User: The target is a bacterial YdhG-like domain-containing protein: MTRKPLPTVDDYLATLDHPLKAVVVELRTLLLAVDPAIGEEVKWNAPSFFTGEHFATMQLRNPKLVQLILHLGARKQVLPKSAIPDPAGLLKWLGEDRAVVGFEGLADLRAKAPALQEIVRHWIAHVGVAPG
The starting minibinder is: MELSNEEIKKLLKEIIKKLEKFIKGEDKSLKVFDTIRYTLAEILKTEGLDDEVRDYLDDVMNYVLTSDYEDIDAKEVYEDLMKAYKKVEKLLQ

Structure prediction before any mutation:
């Protein structure tokens, strides 16, 4: 066999060695709870979330931080910041097509959770519409 | 969609050359990392992609997609792309 199956997110989490694993697990749950249309898989060696195209991927390189990157997948597109209300200022924008939010622990995640879920709701509404 | 190993080799060579120019200071544009992201997205769609090549490219994609481009260690990206390229070369023997 020349190809092995990719792990499920459950398989990935079962073997994850990250000091903030509890944050990763709860973040996954929070994202899936936003909309039943949100799917999950391991993509680019990390938990990643999609509604058709992928729109959110975790970055776990730093043992002191869990980061979530909101993005447009492989699309050569931009997302106007005005389309995503962020009154709490959770997002750090990386150019015009990506935004990042970090979580330093469970208390931090839980404090940010309501605002994050609203951001994700708006994000997937925009990403779910084919541009042009 | 399925790119051949010849097509994958060509695409990797192209982004490696652009990254070499960036590392040498011959092209200072951070847009090289956009090019890498979009090129890797095309390669990673390949159904029959070799597992080792996929593993290297998945790591590069995660790193570049999730980073501020100003913070990227371009030599680390180069080394991983070269490993994928060399594996593809072996597959074409």
């Amino acid at each position: 066999m020349t190809r092995k199956p990719l792990p499920t997110v459950d398989d990935y989490l079962a073997t994850l060695d990250h000091p903030l694993k509890a944050v990763v697990v709860e973040l996954r749950t929070l994202l899936l709870a936003v909309d039943p249309a949100i799917g999950e898989e391991v993509k680019w060696n990390a938990p990643s979330f999609f509604t058709g195209e992928h729109f959110a991927t975790m970055q776990l390189r730093n043992p002191k931080l869990v980061q979530l990157i909101l993005h447009l997948g492989a699309r050569k597109q931009v997302l106007p910041k005005s389309a995503i209300p962020d009154p709490a200022g959770l997002l750090k924008w990386l150019g015009e097509d990506r935004a990042v939010v970090g979580f330093e622990g469970l208390a931090d995640l839980r404090a940010k959770a309501p605002a994050l879920q609203e951001i994700v709701r708006h994000w997937i509404a925009h990403v779910g519409v084919a541009p042009g | 969609m399925e790119l051949s190993n010849e097509e994958i080799k060509k695409l990797l060579k192209e982004i490696i050359k652009k990254l070499e120019k960036f590392i040498k200071g011959e092209d200072k544009s951070l847009k090289v990392f956009d090019t890498i992201r979009y090129t890797l997205a095309e390669i990673l769609k390949t159904e029959g992609l070799d597992d080792e090549v996929r593993d290297y490219l998945d790591d590069v994609m995660n790193y570049v997609l999730t980073s501020d481009y100003e913070d990227i260690d371009a030599k680390e990206v180069y080394e991983d792309l070269m490993k994928a390229y060399k594996k593809v070369e072996k597959l074409l023997q």

Expert: The structures and binding effects here are model predictions, so experiments might show something different.

User: What does Asn62→Gly/Leu65→Ile do to the binder?

Expert: It is predicted to diminish binding, so the starting design remains the baseline. In helix 3, Asn62 hydrogen-bonds to the backbone of target Trp44 and Met58, which glycine has no side chain to reach. Ile65 keeps leucine's contacts, making position 62 the likelier cause.

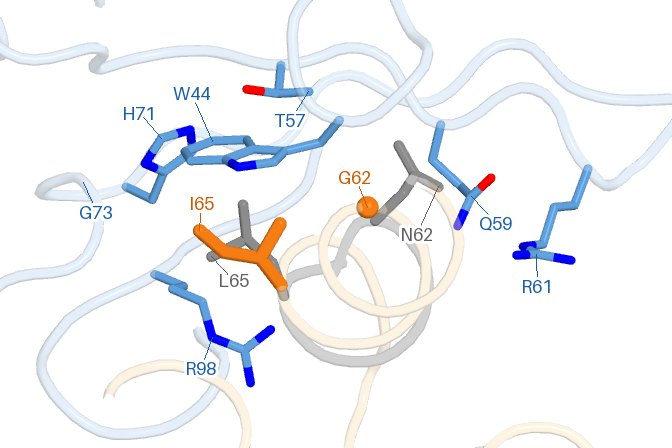
Asn62→Gly/Leu65→Ile is shown with old side chains gray, new ones orange, and target residues, including Trp44 and His71, blue. Throughout, dashed lines are the polar contacts of just the one model drawn; only those that persist from model to model count as bonds in the text.

User: And Asp51→Glu/Asp59→Lys?

Expert: Predicted binding is essentially unchanged, and the baseline stays. These helix 3 substitutions give up contact with target Arg3 and hydrogen bonds to target Lys4 and Asn45. New contacts from binder Tyr38 and Thr66 may compensate.

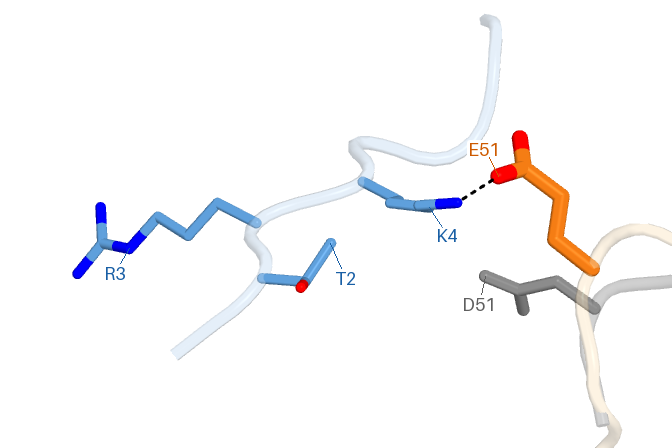
Asp51→Glu appears beside target Arg3 and Lys4.

User: What about Leu44→Glu/Asn62→Tyr?

Expert: This mutant is predicted to boost binding and becomes the baseline. In helix 2, Glu44 hydrogen-bonds to target Trp44, which leucine only grazes. Tyr62 trades asparagine's hydrogen bonds for one to the target's Leu60 backbone, and its larger ring lies against Trp44, Ala46, Gln59 and Arg61. Either substitution could supply the gain.

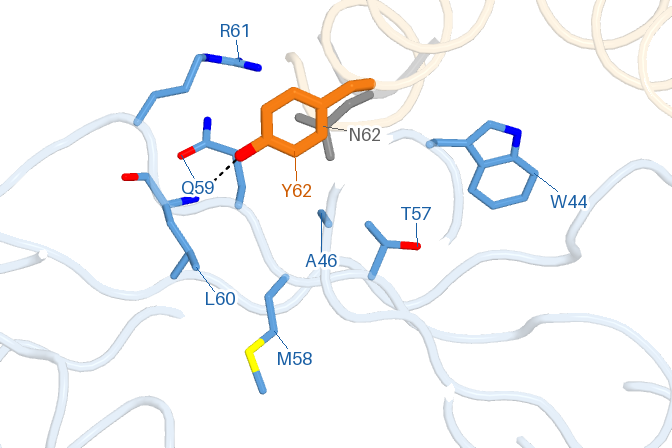
Asn62→Tyr is drawn with target Trp44, Gln59, Leu60 and Arg61.

User: How does Glu44→Gln/Tyr62→Phe fare?

Expert: It is expected to hurt and is dropped. Gln44 still bonds to target Trp44, but Phe62 loses the target's Leu60 backbone bond and Arg61 contact, suggesting that tyrosine's hydroxyl matters.

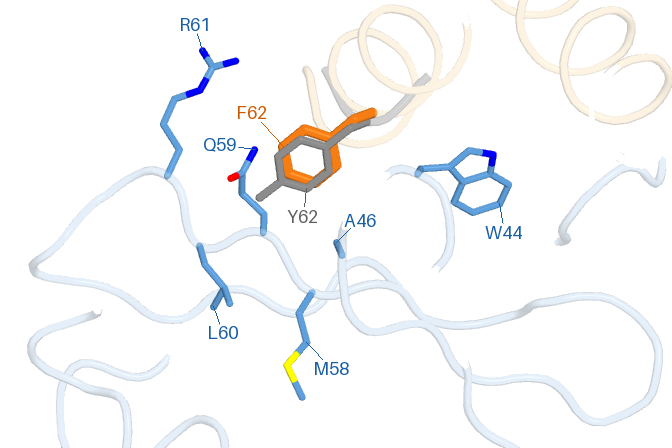
Tyr62→Phe is shown among target Trp44, Leu60 and Arg61.

User: What happens with Arg54→Asp/Asp59→Tyr?

Expert: The pair is predicted to diminish binding, so the baseline holds. In helix 3, Asp54 replaces a like-charge encounter with a salt bridge to target Arg3, while Tyr59 forfeits the hydrogen bond to target Asn45. Better charge pairing apparently is not enough here.

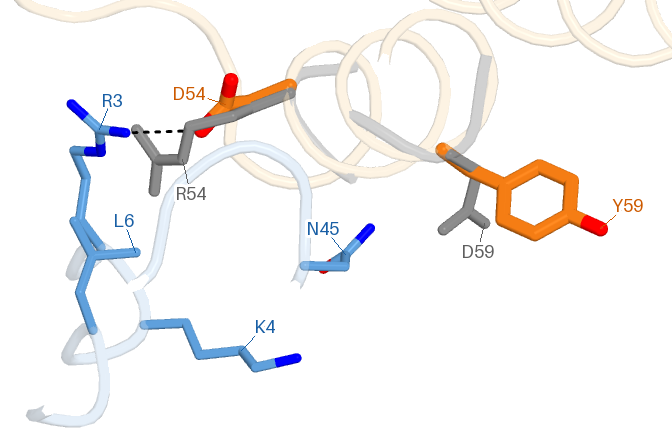
Arg54→Asp/Asp59→Tyr appears with target Arg3 and Asn45.

User: And Tyr62→Val/Val64→Asp?

Expert: This is expected to hurt badly and is discarded. Valine's short side chain loses tyrosine's broad packing and its bond to target Leu60. Asp64 retains the backbone bond to target Arg98, though its charge may carry a separate cost.

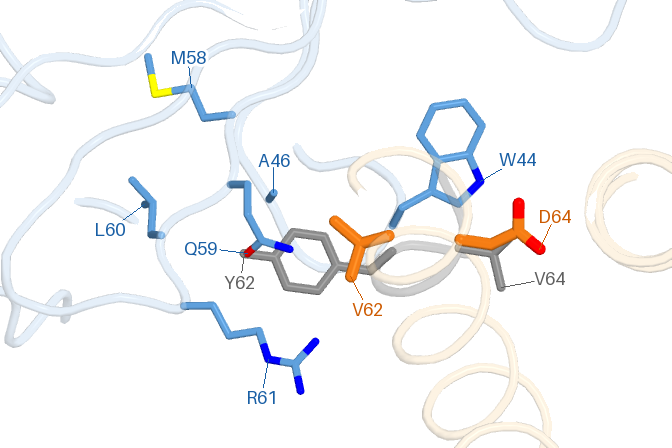
Tyr62→Val/Val64→Asp is drawn with target Trp44, Gln59 and Leu60.

User: What about Ala41→Glu/Asp58→Tyr?

Expert: The predicted effect is neutral, leaving the baseline in place. Tyr58 extends its packing from target Trp44 to Lys43 and Asn45. Glu41, in helix 2, bonds to the target's Ala74 backbone but nears its negative Glu53, and binder Asp68 loses a salt bridge to target Lys92. These effects may cancel.

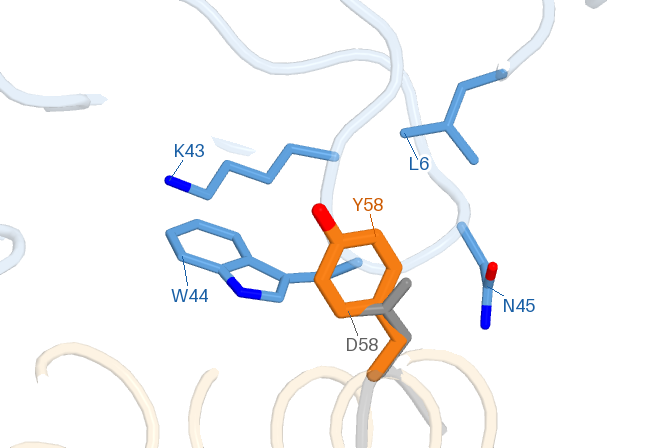
Asp58→Tyr sits beside target Lys43, Trp44 and Asn45.

User: How about Tyr38→Ala/Asp58→Asn?

Expert: It is expected to help and becomes the baseline. Direct contacts hardly change: position 38 in helix 2 only skims the target, and Asn58 still rests on target Trp44. However, binder Asp34 gains a salt bridge to target Lys76, and binder Arg37 bonds to the target's Ala74 backbone. Removing bulk or charge may let helix 2 settle differently.

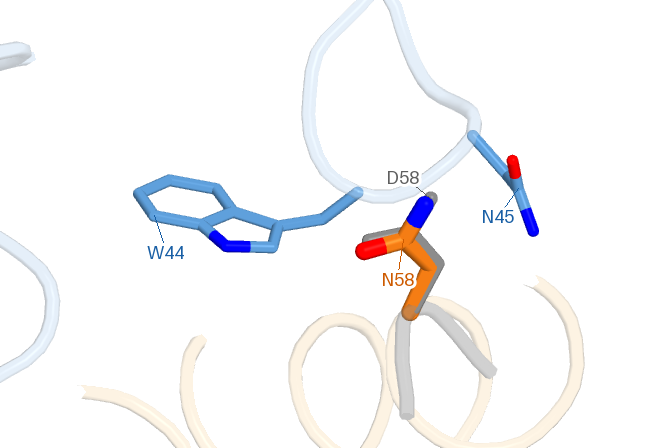
Asp58→Asn is shown with target Trp44 and Asn45.

User: What does Glu42→Gln/Met61→Val do?

Expert: It is predicted to diminish binding sharply and is not kept. Neutral Gln42 in helix 2 loses a salt bridge to target Arg75. In helix 3, Met61 spans target Trp44 and Ala74, whereas the shorter valine reaches only Trp44.

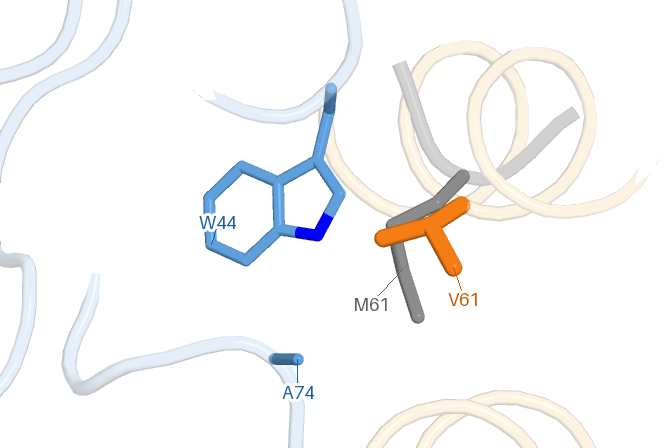
Met61→Val appears with target Trp44 and Ala74.

User: And Met61→Val/Ser67→Met?

Expert: This mutant is expected to hurt, so the baseline stands. Val61 again loses target Ala74, while loop residue 67 keeps its backbone bond to target Arg98. That points toward valine without isolating it.

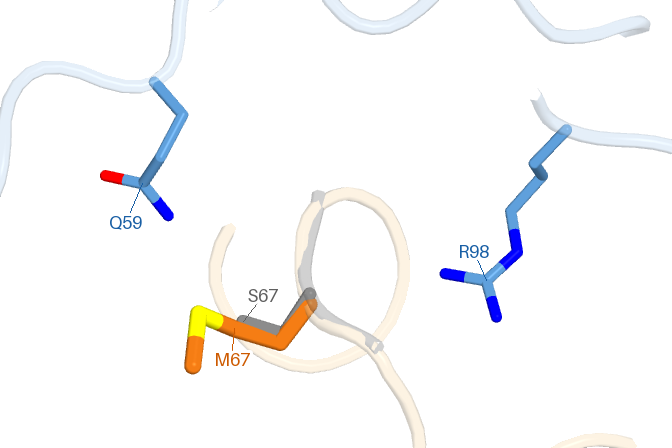
Ser67→Met is drawn near target Gln59 and Arg98.

User: What about Tyr62→Phe/Glu76→Gln?

Expert: Binding is predicted to diminish, and neither is retained. Phe62 loses the hydrogen bonds tyrosine makes in this baseline to target Met58, Gln59 and Leu60. Gln76, in helix 4, loses a salt bridge to target Arg61. Both could contribute.

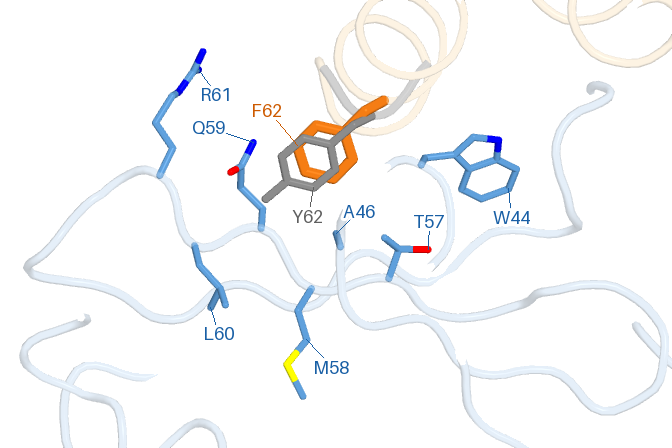
Tyr62→Phe is shown with target Met58, Gln59, Leu60 and Arg61.

User: How does Asp59→Asn/Leu65→Phe fare?

Expert: It is expected to hurt greatly and is set aside. Asn59 still bonds to target Asn45, and Phe65 adds target Gly73 and Ala74 to leucine's contacts. Yet binder Arg37 loses its bonds to the target's Gly73 and Arg75 backbone, perhaps because the ring crowds that loop.

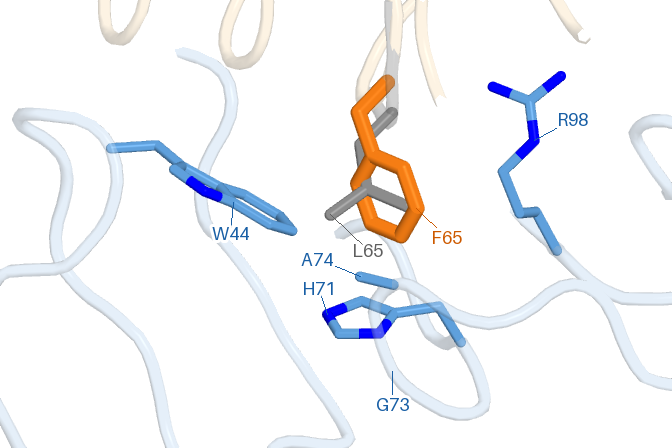
Leu65→Phe appears among target Trp44, His71, Gly73 and Ala74.

User: And Glu44→Leu/Met61→Phe?

Expert: The pair is predicted to diminish binding substantially, so the baseline stays. Leucine cannot make glutamate's salt bridge to target Lys43 or hydrogen bond to target Trp44. Phe61 keeps methionine's partners, but binder Arg37 loses its backbone bonds to target Gly73 through Arg75, possibly from crowding.

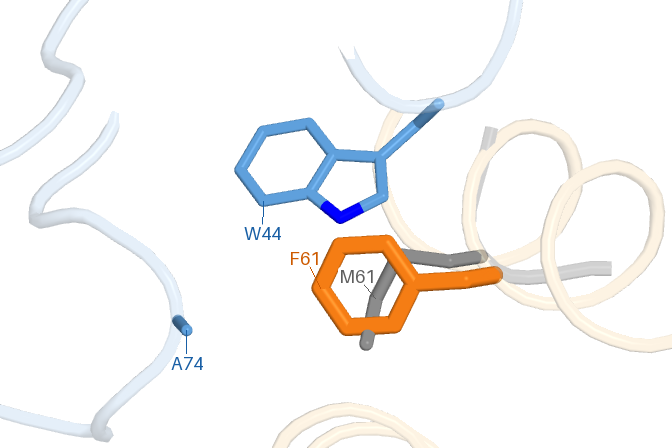
Met61→Phe is drawn beside target Trp44 and Ala74.

User: What happens with Asp55→Asn/Tyr63→Ile?

Expert: This is predicted to boost binding and becomes the baseline. In helix 3, Asn55 keeps aspartate's hydrogen bond to target Asn45 and adds one through its own backbone. Ile63 leans on target Arg61 as tyrosine does. The added bond may help, but the two substitutions cannot be separated.

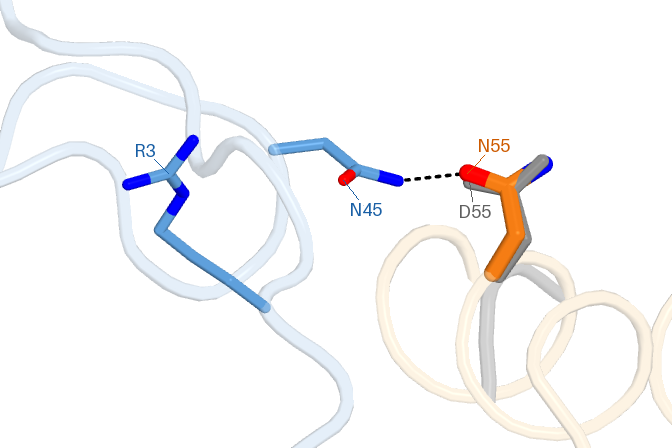
Asp55→Asn is shown with target Arg3 and Asn45.

User: How about Glu42→Trp/Thr66→Asn?

Expert: It is expected to hurt severely and is dropped. Trp42 loses the salt bridge to target Arg75 and finds no lasting partner. Asn66, in helix 3, preserves threonine's packing but not its hydrogen bond to target Gln59.

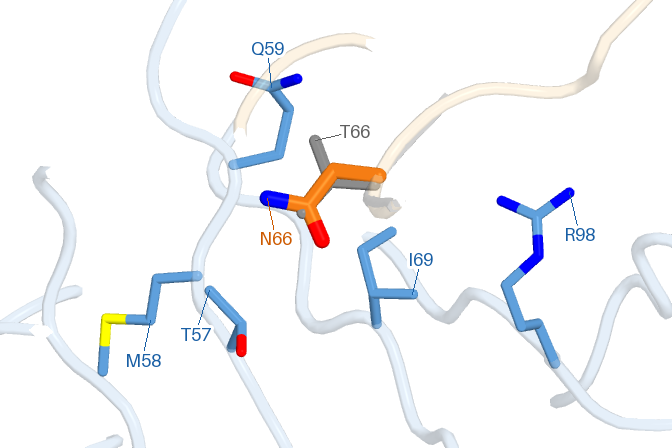
Thr66→Asn appears near target Thr57, Gln59 and Ile69.

User: And Ala38→Arg/Ala41→Thr?

Expert: This mutant is predicted to diminish binding and is not adopted. Arg38 brings positive charge against target Lys76, a plausible repulsion. Residue 41 shifts from target Arg75 to Ala74, and binder Arg37 loses bonds to that loop.

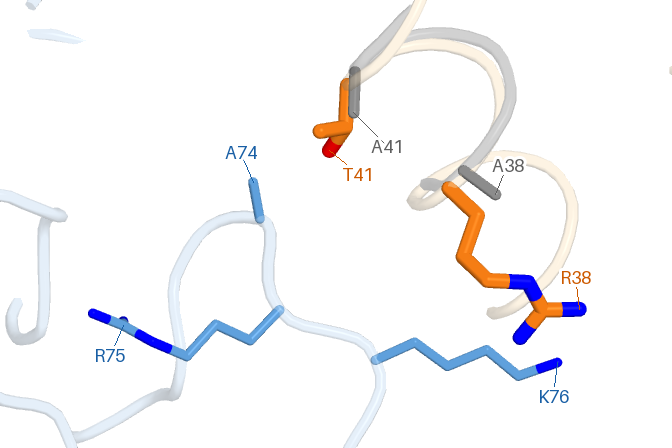
Ala38→Arg/Ala41→Thr is drawn with target Ala74, Arg75 and Lys76.

User: Which design is best overall?

Expert: The one carrying Tyr38→Ala/Leu44→Glu/Asp55→Asn/Asp58→Asn/Asn62→Tyr/Tyr63→Ile, predicted to bind far better than the start, with a confidently modelled interface: MELSNEEIKKLLKEIIKKLEKFIKGEDKSLKVFDTIRATLAEIEKTEGLDDEVRNYLNDVMYIVLTSDYEDIDAKEVYEDLMKAYKKVEKLLQ

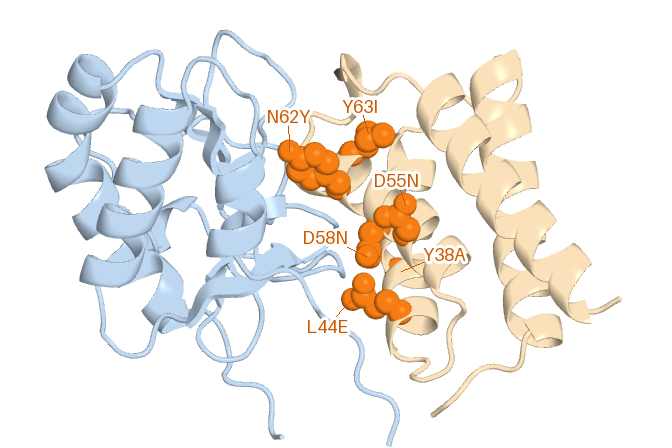
The whole complex shows the target in pale blue, the binder in pale orange, and side chains that differ from the start as orange spheres.

User: What does this target want from a binder?

Expert: Substitutions come in pairs here, so individual preferences are inferences. The predictions favor surrounding target Trp44 with a flexible methionine at binder position 61, leucine at 65, and tyrosine at 62, which offers both a broad ring and a hydrogen-bonding hydroxyl.

Around that core, they favor glutamates at binder positions 42, 44 and 76, facing target Arg75, Trp44 and Arg61 respectively. Binder Asn55 and Asp59 supply hydrogen bonds to target Asn45, as binder Thr66 does to target Gln59. Alanine at 38, together with asparagine at 58, appears to help binder Arg37 hold the target's Gly73 to Arg75 backbone.

The predictions argue against valine at 61, phenylalanine at 61 or 65, removing the ring or hydroxyl at 62, losing the negative charge at 42, and placing positive charge beside target Lys76.